Client: A phenylalanine on one of the target's helices sits in the middle of the site. The target is a bacterial MmcQ-like protein: MQYQWIDKYCLSKKAAEKDYQIEWEATRYFVGGKIFAMVGGDKYKKSIITLKCEPIFGQFLRDENKNIVPGYHMNKKHWNSVYLEDDVPDNLLKQMIDMSYKLVLNSLSKKVQEEISKEI

The starting design is a 72-residue minibinder: QNAIEELKQLLSIVEAQGGKSKRMKKYLKKLLEMVKKELKNTDDEKEKKKIEKKGLMVMSHFKNYLESKEKQ

In silico complex, binder last:
Amino acid sequence: MQYQWIDKYCLSKKAAEKDYQIEWEATRYFVGGKIFAMVGGDKYKKSIITLKCEPIFGQFLRDENKNIVPGYHMNKKHWNSVYLEDDVPDNLLKQMIDMSYKLVLNSLSKKVQEEISKEI
Amino acid sequence: QNAIEELKQLLSIVEAQGGKSKRMKKYLKKLLEMVKKELKNTDDEKEKKKIEKKGLMVMSHFKNYLESKEKQ
Repeated sequence: MQYQWIDKYCLSKKAAEKDYQIEWEATRYFVGGKIFAMVGGDKYKKSIITLKCEPIFGQFLRDENKNIVPGYHMNKKHWNSVYLEDDVPDNLLKQMIDMSYKLVLNSLSKKVQEEISKEI
Repeated sequence: QNAIEELKQLLSIVEAQGGKSKRMKKYLKKLLEMVKKELKNTDDEKEKKKIEKKGLMVMSHFKNYLESKEKQ
């Protein structure tokens, strides 16, 4: 995979953690115990990153970009998968990662959000 | 912050671009309608503030996308 910057970028997010889900063959990135990004495809398909997005903007992105599809393994209303082997601009991927992280962070309890904001 | 007012302003800018922004116009109208409906369905000022903040956040994503497309 040529997308090592994605791993670094996801982990640069405050309080970000990762694991590997063996059955999905996917690296999952978490904030406050909730997934905000998932990188993985099965061994016979193109590599994907799956990210959370507000439904209206997500629908827009799918209509604008053939390489963005309803999320794999995740709720299809809020999650979208991007094929990484296609020519996807890095700035669009960074925007989508930022958006997903913020949506998931904002979904956490107020107490957990405050605990995260105190981390250095 | 007035999400409806700001969305109307952005929609006006996108409409001036004509057919090049047809999909963005469609989805910005959907966002505007959603915000209007959600604000109408509550009298709680705390909830209204959350709806406004969410609408402005989603609008900023459309703005960022538009700006990135114009630079290409």

How do they meet?

Consultant: The binder's second and third helices surround that residue, target Phe60, and its hydrophobic neighbors Ile56 and Phe57, with the acidic Glu54, Asp63 and Glu64 nearby. Every structure and binding outcome here is computed, not measured.

Client: In the binder, what comes of methionine 24 to arginine, phenylalanine 62 to leucine and lysine 69 to arginine?

Consultant: Predicted binding is much weaker. Arg24 gains a salt bridge to target Glu64, but Arg69 loses one, and the smaller Leu62 lets go of target Ile56. Binder Arg23 also sheds contacts, perhaps crowded by the new charge beside it.

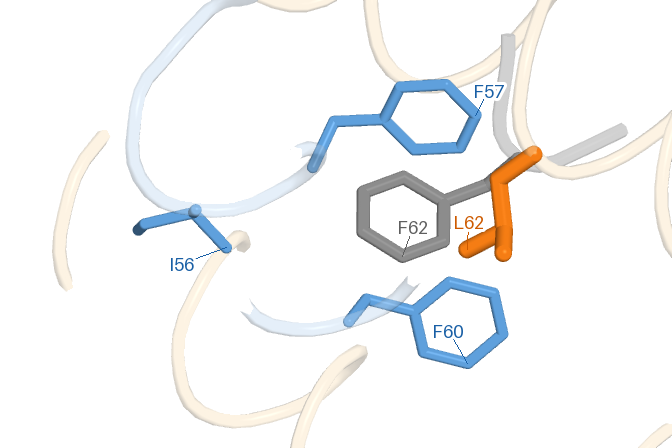
Phenylalanine 62 to leucine near target Ile56, Phe57 and Phe60, with the old side chain gray, the new one orange and target residues blue. The close-ups each come from a single predicted structure, whose polar contacts are dashed; the text goes by what most predictions agree on, which may be fewer bonds.

Client: And tyrosine 27 to phenylalanine, on the second helix?

Consultant: Predicted binding hardly moves. The hydrogen bond to target Asp63 goes with the hydroxyl, while the ring still covers Ile56 and Phe60. That bond seems dispensable.

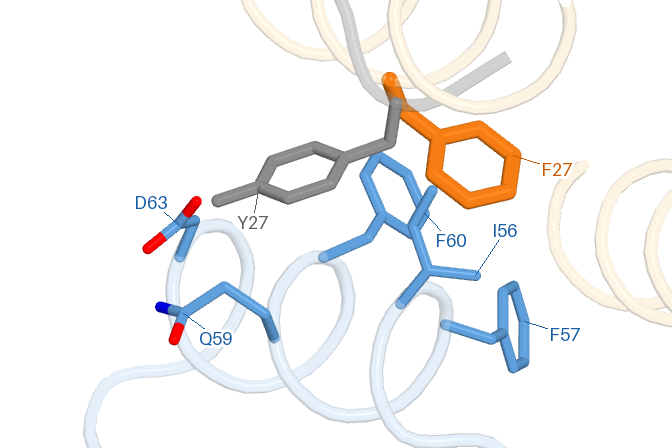
Tyrosine 27 to phenylalanine near target Ile56, Phe60 and Asp63.

Client: Lysine 54 to arginine, on the third helix?

Consultant: There is no real change in predicted binding. Arginine makes a salt bridge with target Glu54, which lysine only grazed, but binder Lys69 loses its bridge and Met57 slips off target Leu103, possibly cancelling the gain.

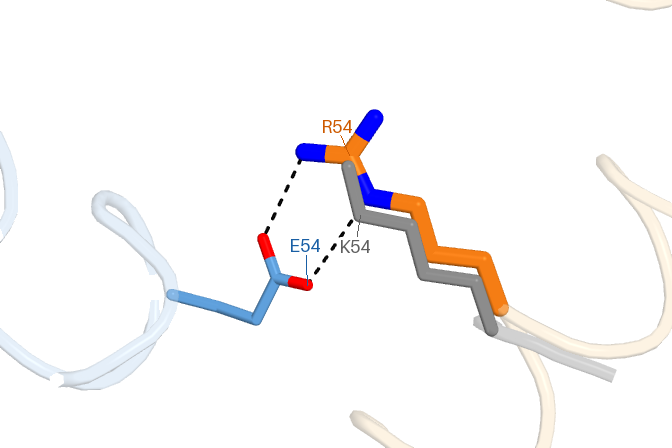
Lysine 54 to arginine beside target Glu54.

Client: What about histidine 61 to arginine, asparagine 64 to serine and glutamine 72 to glutamate?

Consultant: The variant is predicted to bind about as before. Arg61 stays against target Phe57 and Met99, trading a backbone hydrogen bond with Gln95 for a salt bridge to Glu54. Ser64 remains peripheral, and the terminal Glu72 rests on target Pro89.

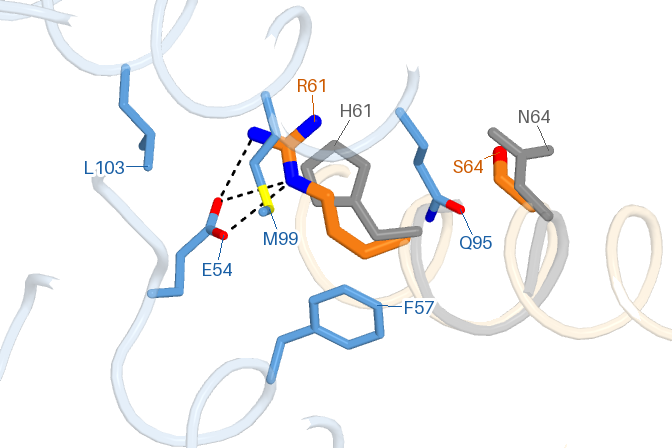
Histidine 61 to arginine and asparagine 64 to serine near target Glu54, Phe57, Gln95 and Met99.

Client: Tyrosine 27 to histidine?

Consultant: Predicted binding holds level. The smaller, polar ring leaves target Ile56 but still lies against Gln59 and Phe60 and hydrogen-bonds to Asp63, which apparently suffices.

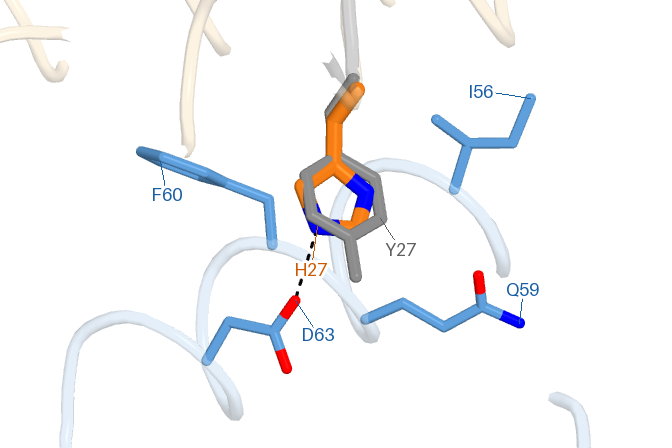
Tyrosine 27 to histidine near target Gln59, Phe60 and Asp63.

Client: Leucine 31 to isoleucine, histidine 61 to valine and lysine 69 to arginine?

Consultant: Predicted binding is weaker. Ile31 still meets target Ile56, and Val61 keeps Phe57 and Met99, but the backbone bond to Gln95 and position 69's salt bridge disappear. Valine and isoleucine, branched near the backbone, may also suit these helices poorly.

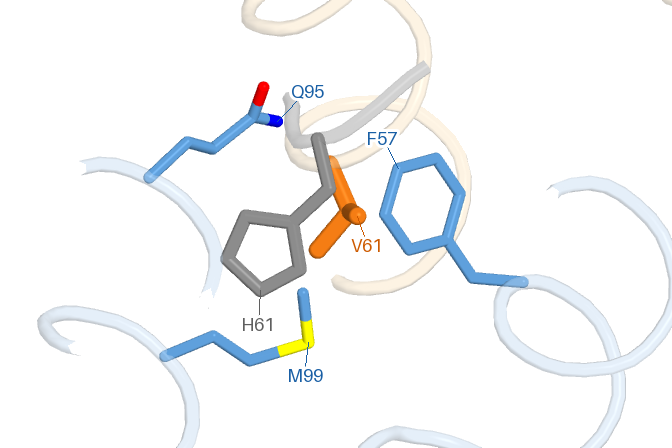
Histidine 61 to valine near target Phe57, Gln95 and Met99.

Client: Tyrosine 27 to serine, methionine 57 to glutamine and tyrosine 65 to histidine?

Consultant: This variant has weaker predicted binding. Ser27 reaches only target Phe60, Gln57 leaves Leu103, and His65 gives up Leu61 and Leu92. The combined loss of hydrophobic cover is a plausible cause.

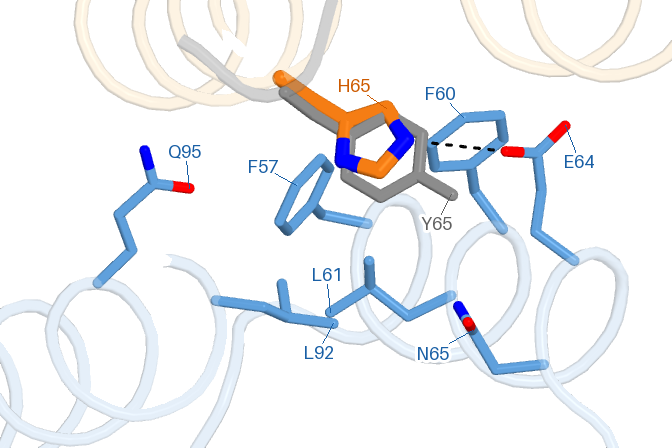
Tyrosine 65 to histidine near target Phe57, Phe60, Leu61 and Leu92.

Client: Tyrosine 27 to tryptophan, valine 58 to histidine and phenylalanine 62 to glutamine?

Consultant: Predicted binding is far weaker, and the binder cannot be placed reliably, so no new contacts explain it. Added bulk at 27 and 58 might clash, or a polar Gln62 might suit target Phe57 and Phe60 badly.

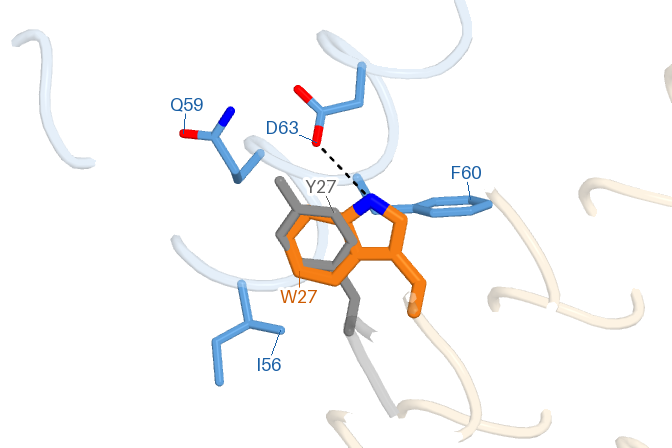
Tyrosine 27 to tryptophan, with target Ile56, Gln59, Phe60 and Asp63.

Client: Methionine 24 to arginine, lysine 26 to arginine and tyrosine 65 to tryptophan?

Consultant: The result is much weaker predicted binding. Arg24 stays on target Phe60 and Arg26 remains marginal. Trp65, perhaps too large, loses target Phe57, Leu61, Leu92 and the hydrogen bond to Glu64. Binder Lys53 also approaches target Lys102, pairing like charges.

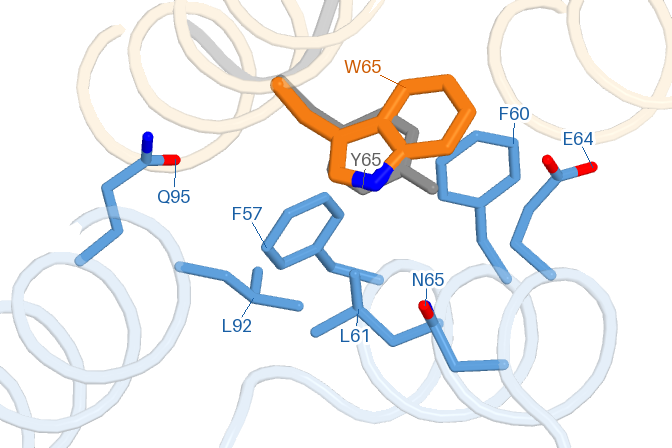
Tyrosine 65 to tryptophan near target Phe57, Phe60, Glu64 and Leu92.

Client: Serine 68 to methionine, near the end of the third helix?

Consultant: Predicted binding is stronger. Serine scarcely reached target Asn91, whereas the long, nonpolar methionine lies against both Asn91 and Leu92. That added packing seems to outweigh binder Phe62 leaving target Ile56 and Lys69 losing its salt bridge. This becomes the best design so far, and the next variants build on it.

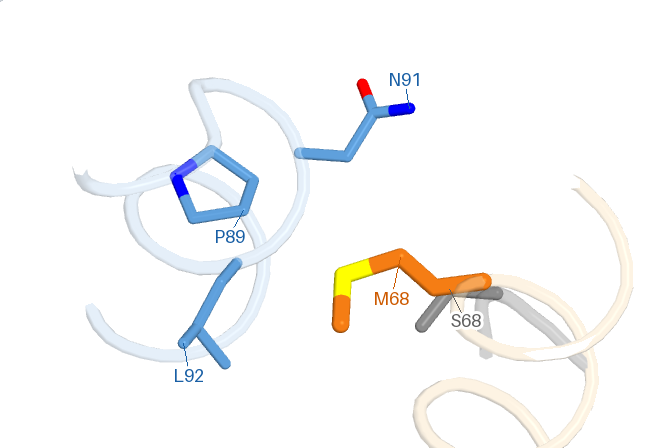
Serine 68 to methionine near target Pro89, Asn91 and Leu92.

Client: Phenylalanine 62 to methionine?

Consultant: Predicted binding matches the best design so far. Methionine covers target Phe57 and Phe60 as the ring did, suggesting that a flexible hydrophobic chain serves equally well.

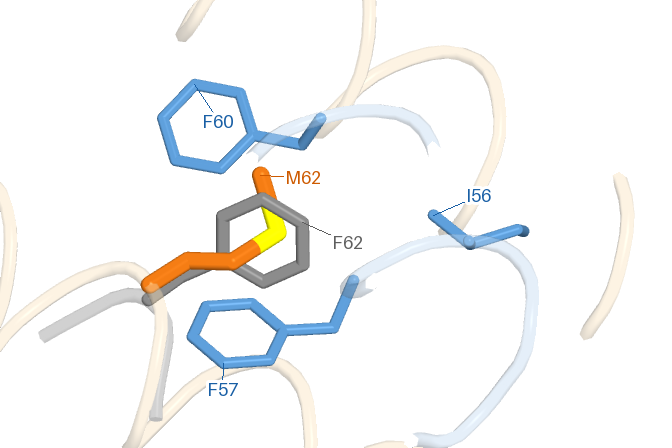
Phenylalanine 62 to methionine near target Phe57 and Phe60.

Client: Methionine 24 to isoleucine, tyrosine 27 to isoleucine and asparagine 64 to serine?

Consultant: Binding is predicted to be far weaker. Ile24 keeps target Phe60, Ile27 loses Gln59 and Asp63, and Ser64 still only brushes Gln95. Binder Met34 and Met68 lose contacts too, so the branched side chains may unsettle the fit, though neither is isolated.

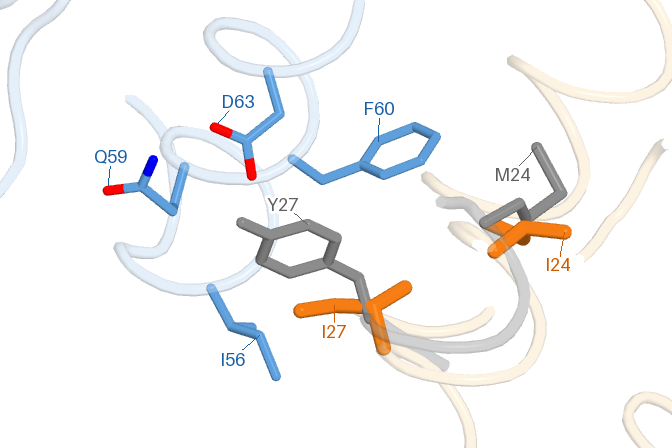
Tyrosine 27 to isoleucine and methionine 24 to isoleucine near target Ile56, Phe60 and Asp63.

Client: Arginine 23 to asparagine, early in the second helix?

Consultant: Predicted binding stays about the same. Asparagine still touches target Phe60 and replaces the salt bridge to Glu64 with a hydrogen bond, so the charge looks optional.

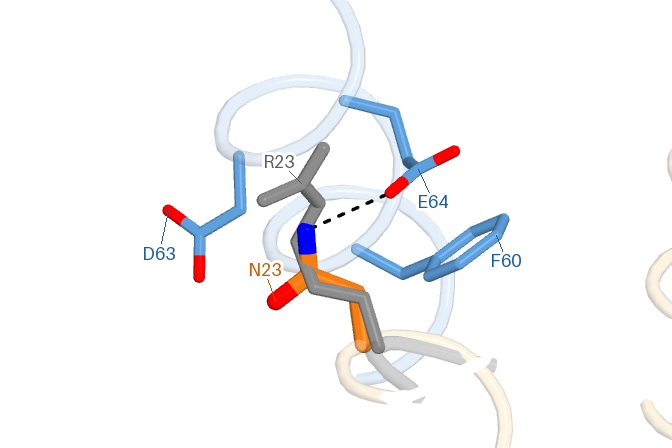
Arginine 23 to asparagine near target Phe60, Asp63 and Glu64.

Client: Arginine 23 to serine, tyrosine 27 to lysine and asparagine 64 to leucine?

Consultant: Together they leave predicted binding essentially unchanged. Ser23 drops target Glu64 and hydrogen-bonds to Asp63. Lys27 imitates tyrosine, laying its chain along target Ile56, Gln59 and Phe60 while its charge pairs with Asp63. Leu64 hardly reaches target Gln95.

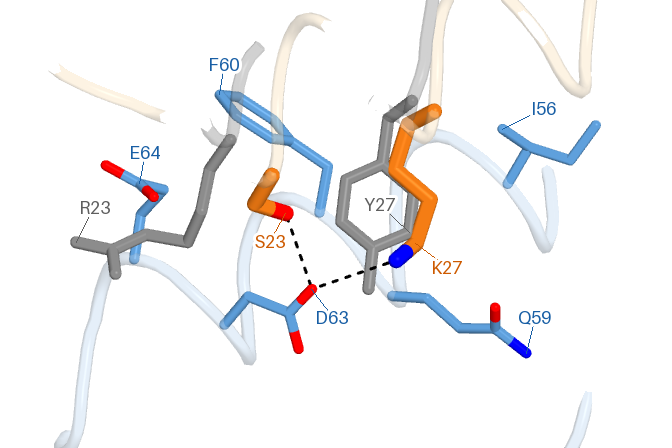
Tyrosine 27 to lysine and arginine 23 to serine near target Phe60, Asp63 and Glu64.

Client: Tyrosine 27 to aspartate, methionine 57 to leucine and tyrosine 65 to arginine?

Consultant: Predicted binding is much weaker, with no dependable arrangement from which to read contacts. Asp27 might repel target Asp63, and Arg65 would bring charge into the hydrophobic patch that tyrosine covered.

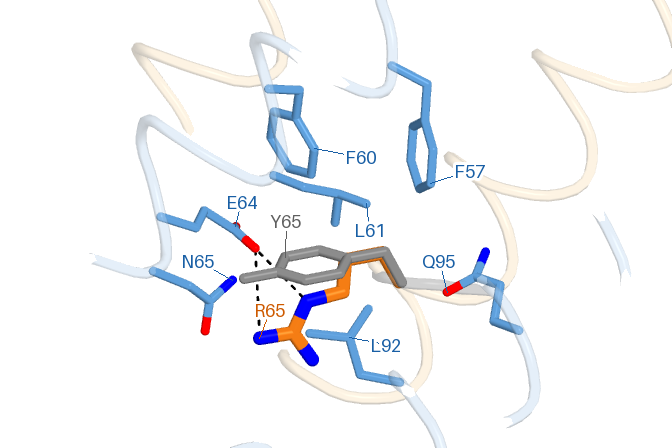
Tyrosine 65 to arginine, with target Phe57, Phe60, Leu61 and Leu92.

Client: Lysine 26 to tyrosine?

Consultant: It makes little difference to predicted binding. Lysine only skimmed target Asp63 and tyrosine finds no lasting partner, so this second-helix position seems to lie outside the interface.

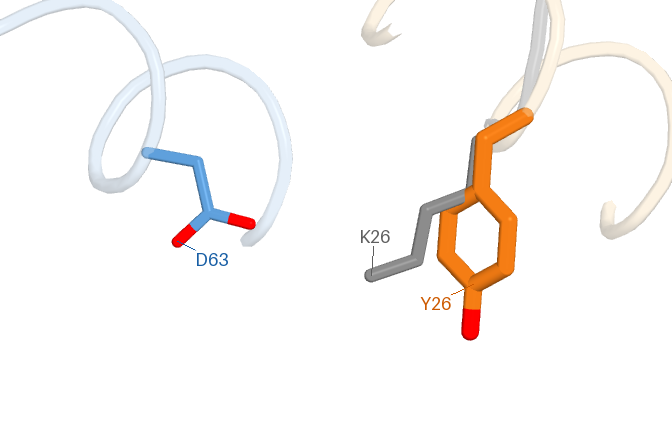
Lysine 26 to tyrosine, with target Asp63.

Client: Methionine 57 to phenylalanine, histidine 61 to asparagine and asparagine 64 to glutamine?

Consultant: Stronger binding is predicted. Where methionine touched only target Leu103, the broad ring also covers Met99 and Lys102. Asn61 keeps target Phe57 and Met99 and adds backbone and side-chain hydrogen bonds with Gln95. The longer Gln64 now rests on Gln95, as does binder Met68. The credit cannot be divided, and all three substitutions enter the best design so far.

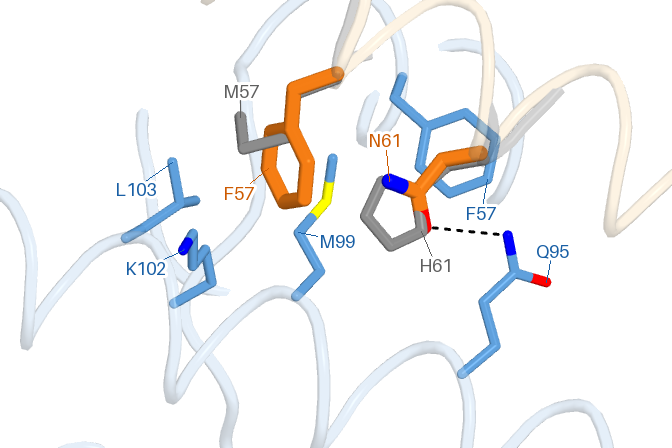
Histidine 61 to asparagine and methionine 57 to phenylalanine near target Gln95, Met99, Lys102 and Leu103.

Client: Serine 21 to phenylalanine, glutamate 33 to alanine and lysine 49 to glutamate?

Consultant: Predicted binding is comparable. These positions, in a loop and the second and third helices respectively, have no steady hold on the target before or after, which probably explains it.

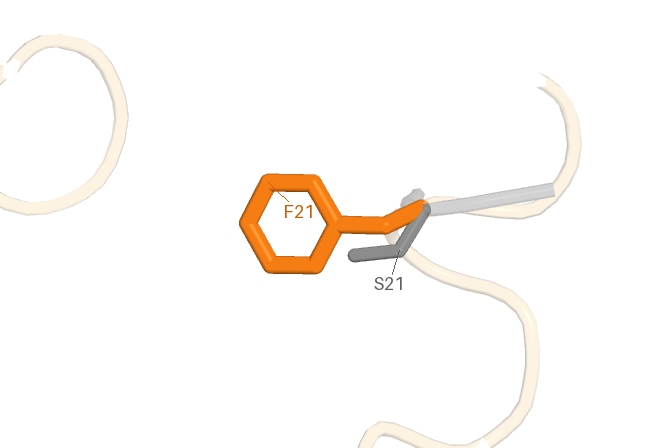
Serine 21 to phenylalanine, with no target residue close enough to draw.

Client: Tyrosine 65 to glutamine?

Consultant: No clear shift appears in predicted binding. Glutamine keeps target Phe57, Phe60 and Leu61, loses Leu92, and hydrogen-bonds to Gln95 instead of Glu64 and Asn65. Binder Lys69 regains its salt bridge, perhaps compensating. In this setting, a ring appears unnecessary.

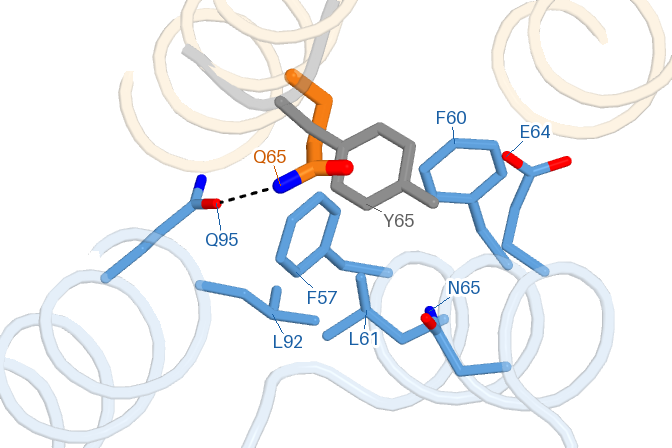
Tyrosine 65 to glutamine near target Phe57, Phe60, Leu61 and Gln95.

Client: Which design comes out best overall?

Consultant: The one carrying serine 68 to methionine, methionine 57 to phenylalanine, histidine 61 to asparagine and asparagine 64 to glutamine. Its predicted binding is much stronger than the starting design's, with a confidently modelled interface: QNAIEELKQLLSIVEAQGGKSKRMKKYLKKLLEMVKKELKNTDDEKEKKKIEKKGLFVMSNFKQYLEMKEKQ

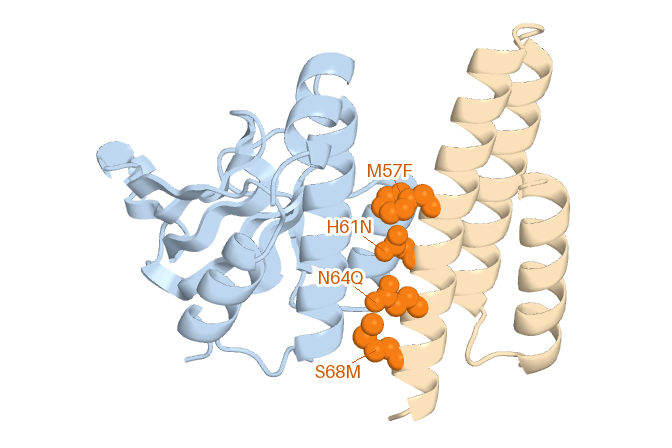
The final complex, with the target pale blue, the binder pale orange and side chains that differ from the start as orange spheres.

Client: So what does this target want from a binder?

Consultant: The predictions favor covering target Ile56, Phe57 and Phe60 with binder positions 24, 27, 31, 34, 62 and 65. Position 27 accepts tyrosine, phenylalanine, histidine or lysine, 62 phenylalanine or methionine, and 65 tyrosine or glutamine. Position 23 tolerates different polar side chains beside the target's acids.

The predicted gains come from extending the third helix's hold along target Asn91 to Leu103: methionine at 68 and, as a group, phenylalanine at 57 with amides at 61 and 64 facing Gln95. Extra salt bridges bring no evident benefit.

The predictions argue against replacing Met24, against serine, aspartate, isoleucine or tryptophan at 27, leucine or glutamine at 62, valine at 61, and histidine, tryptophan or arginine at 65. Each appears only alongside other substitutions, so these cautions are tentative.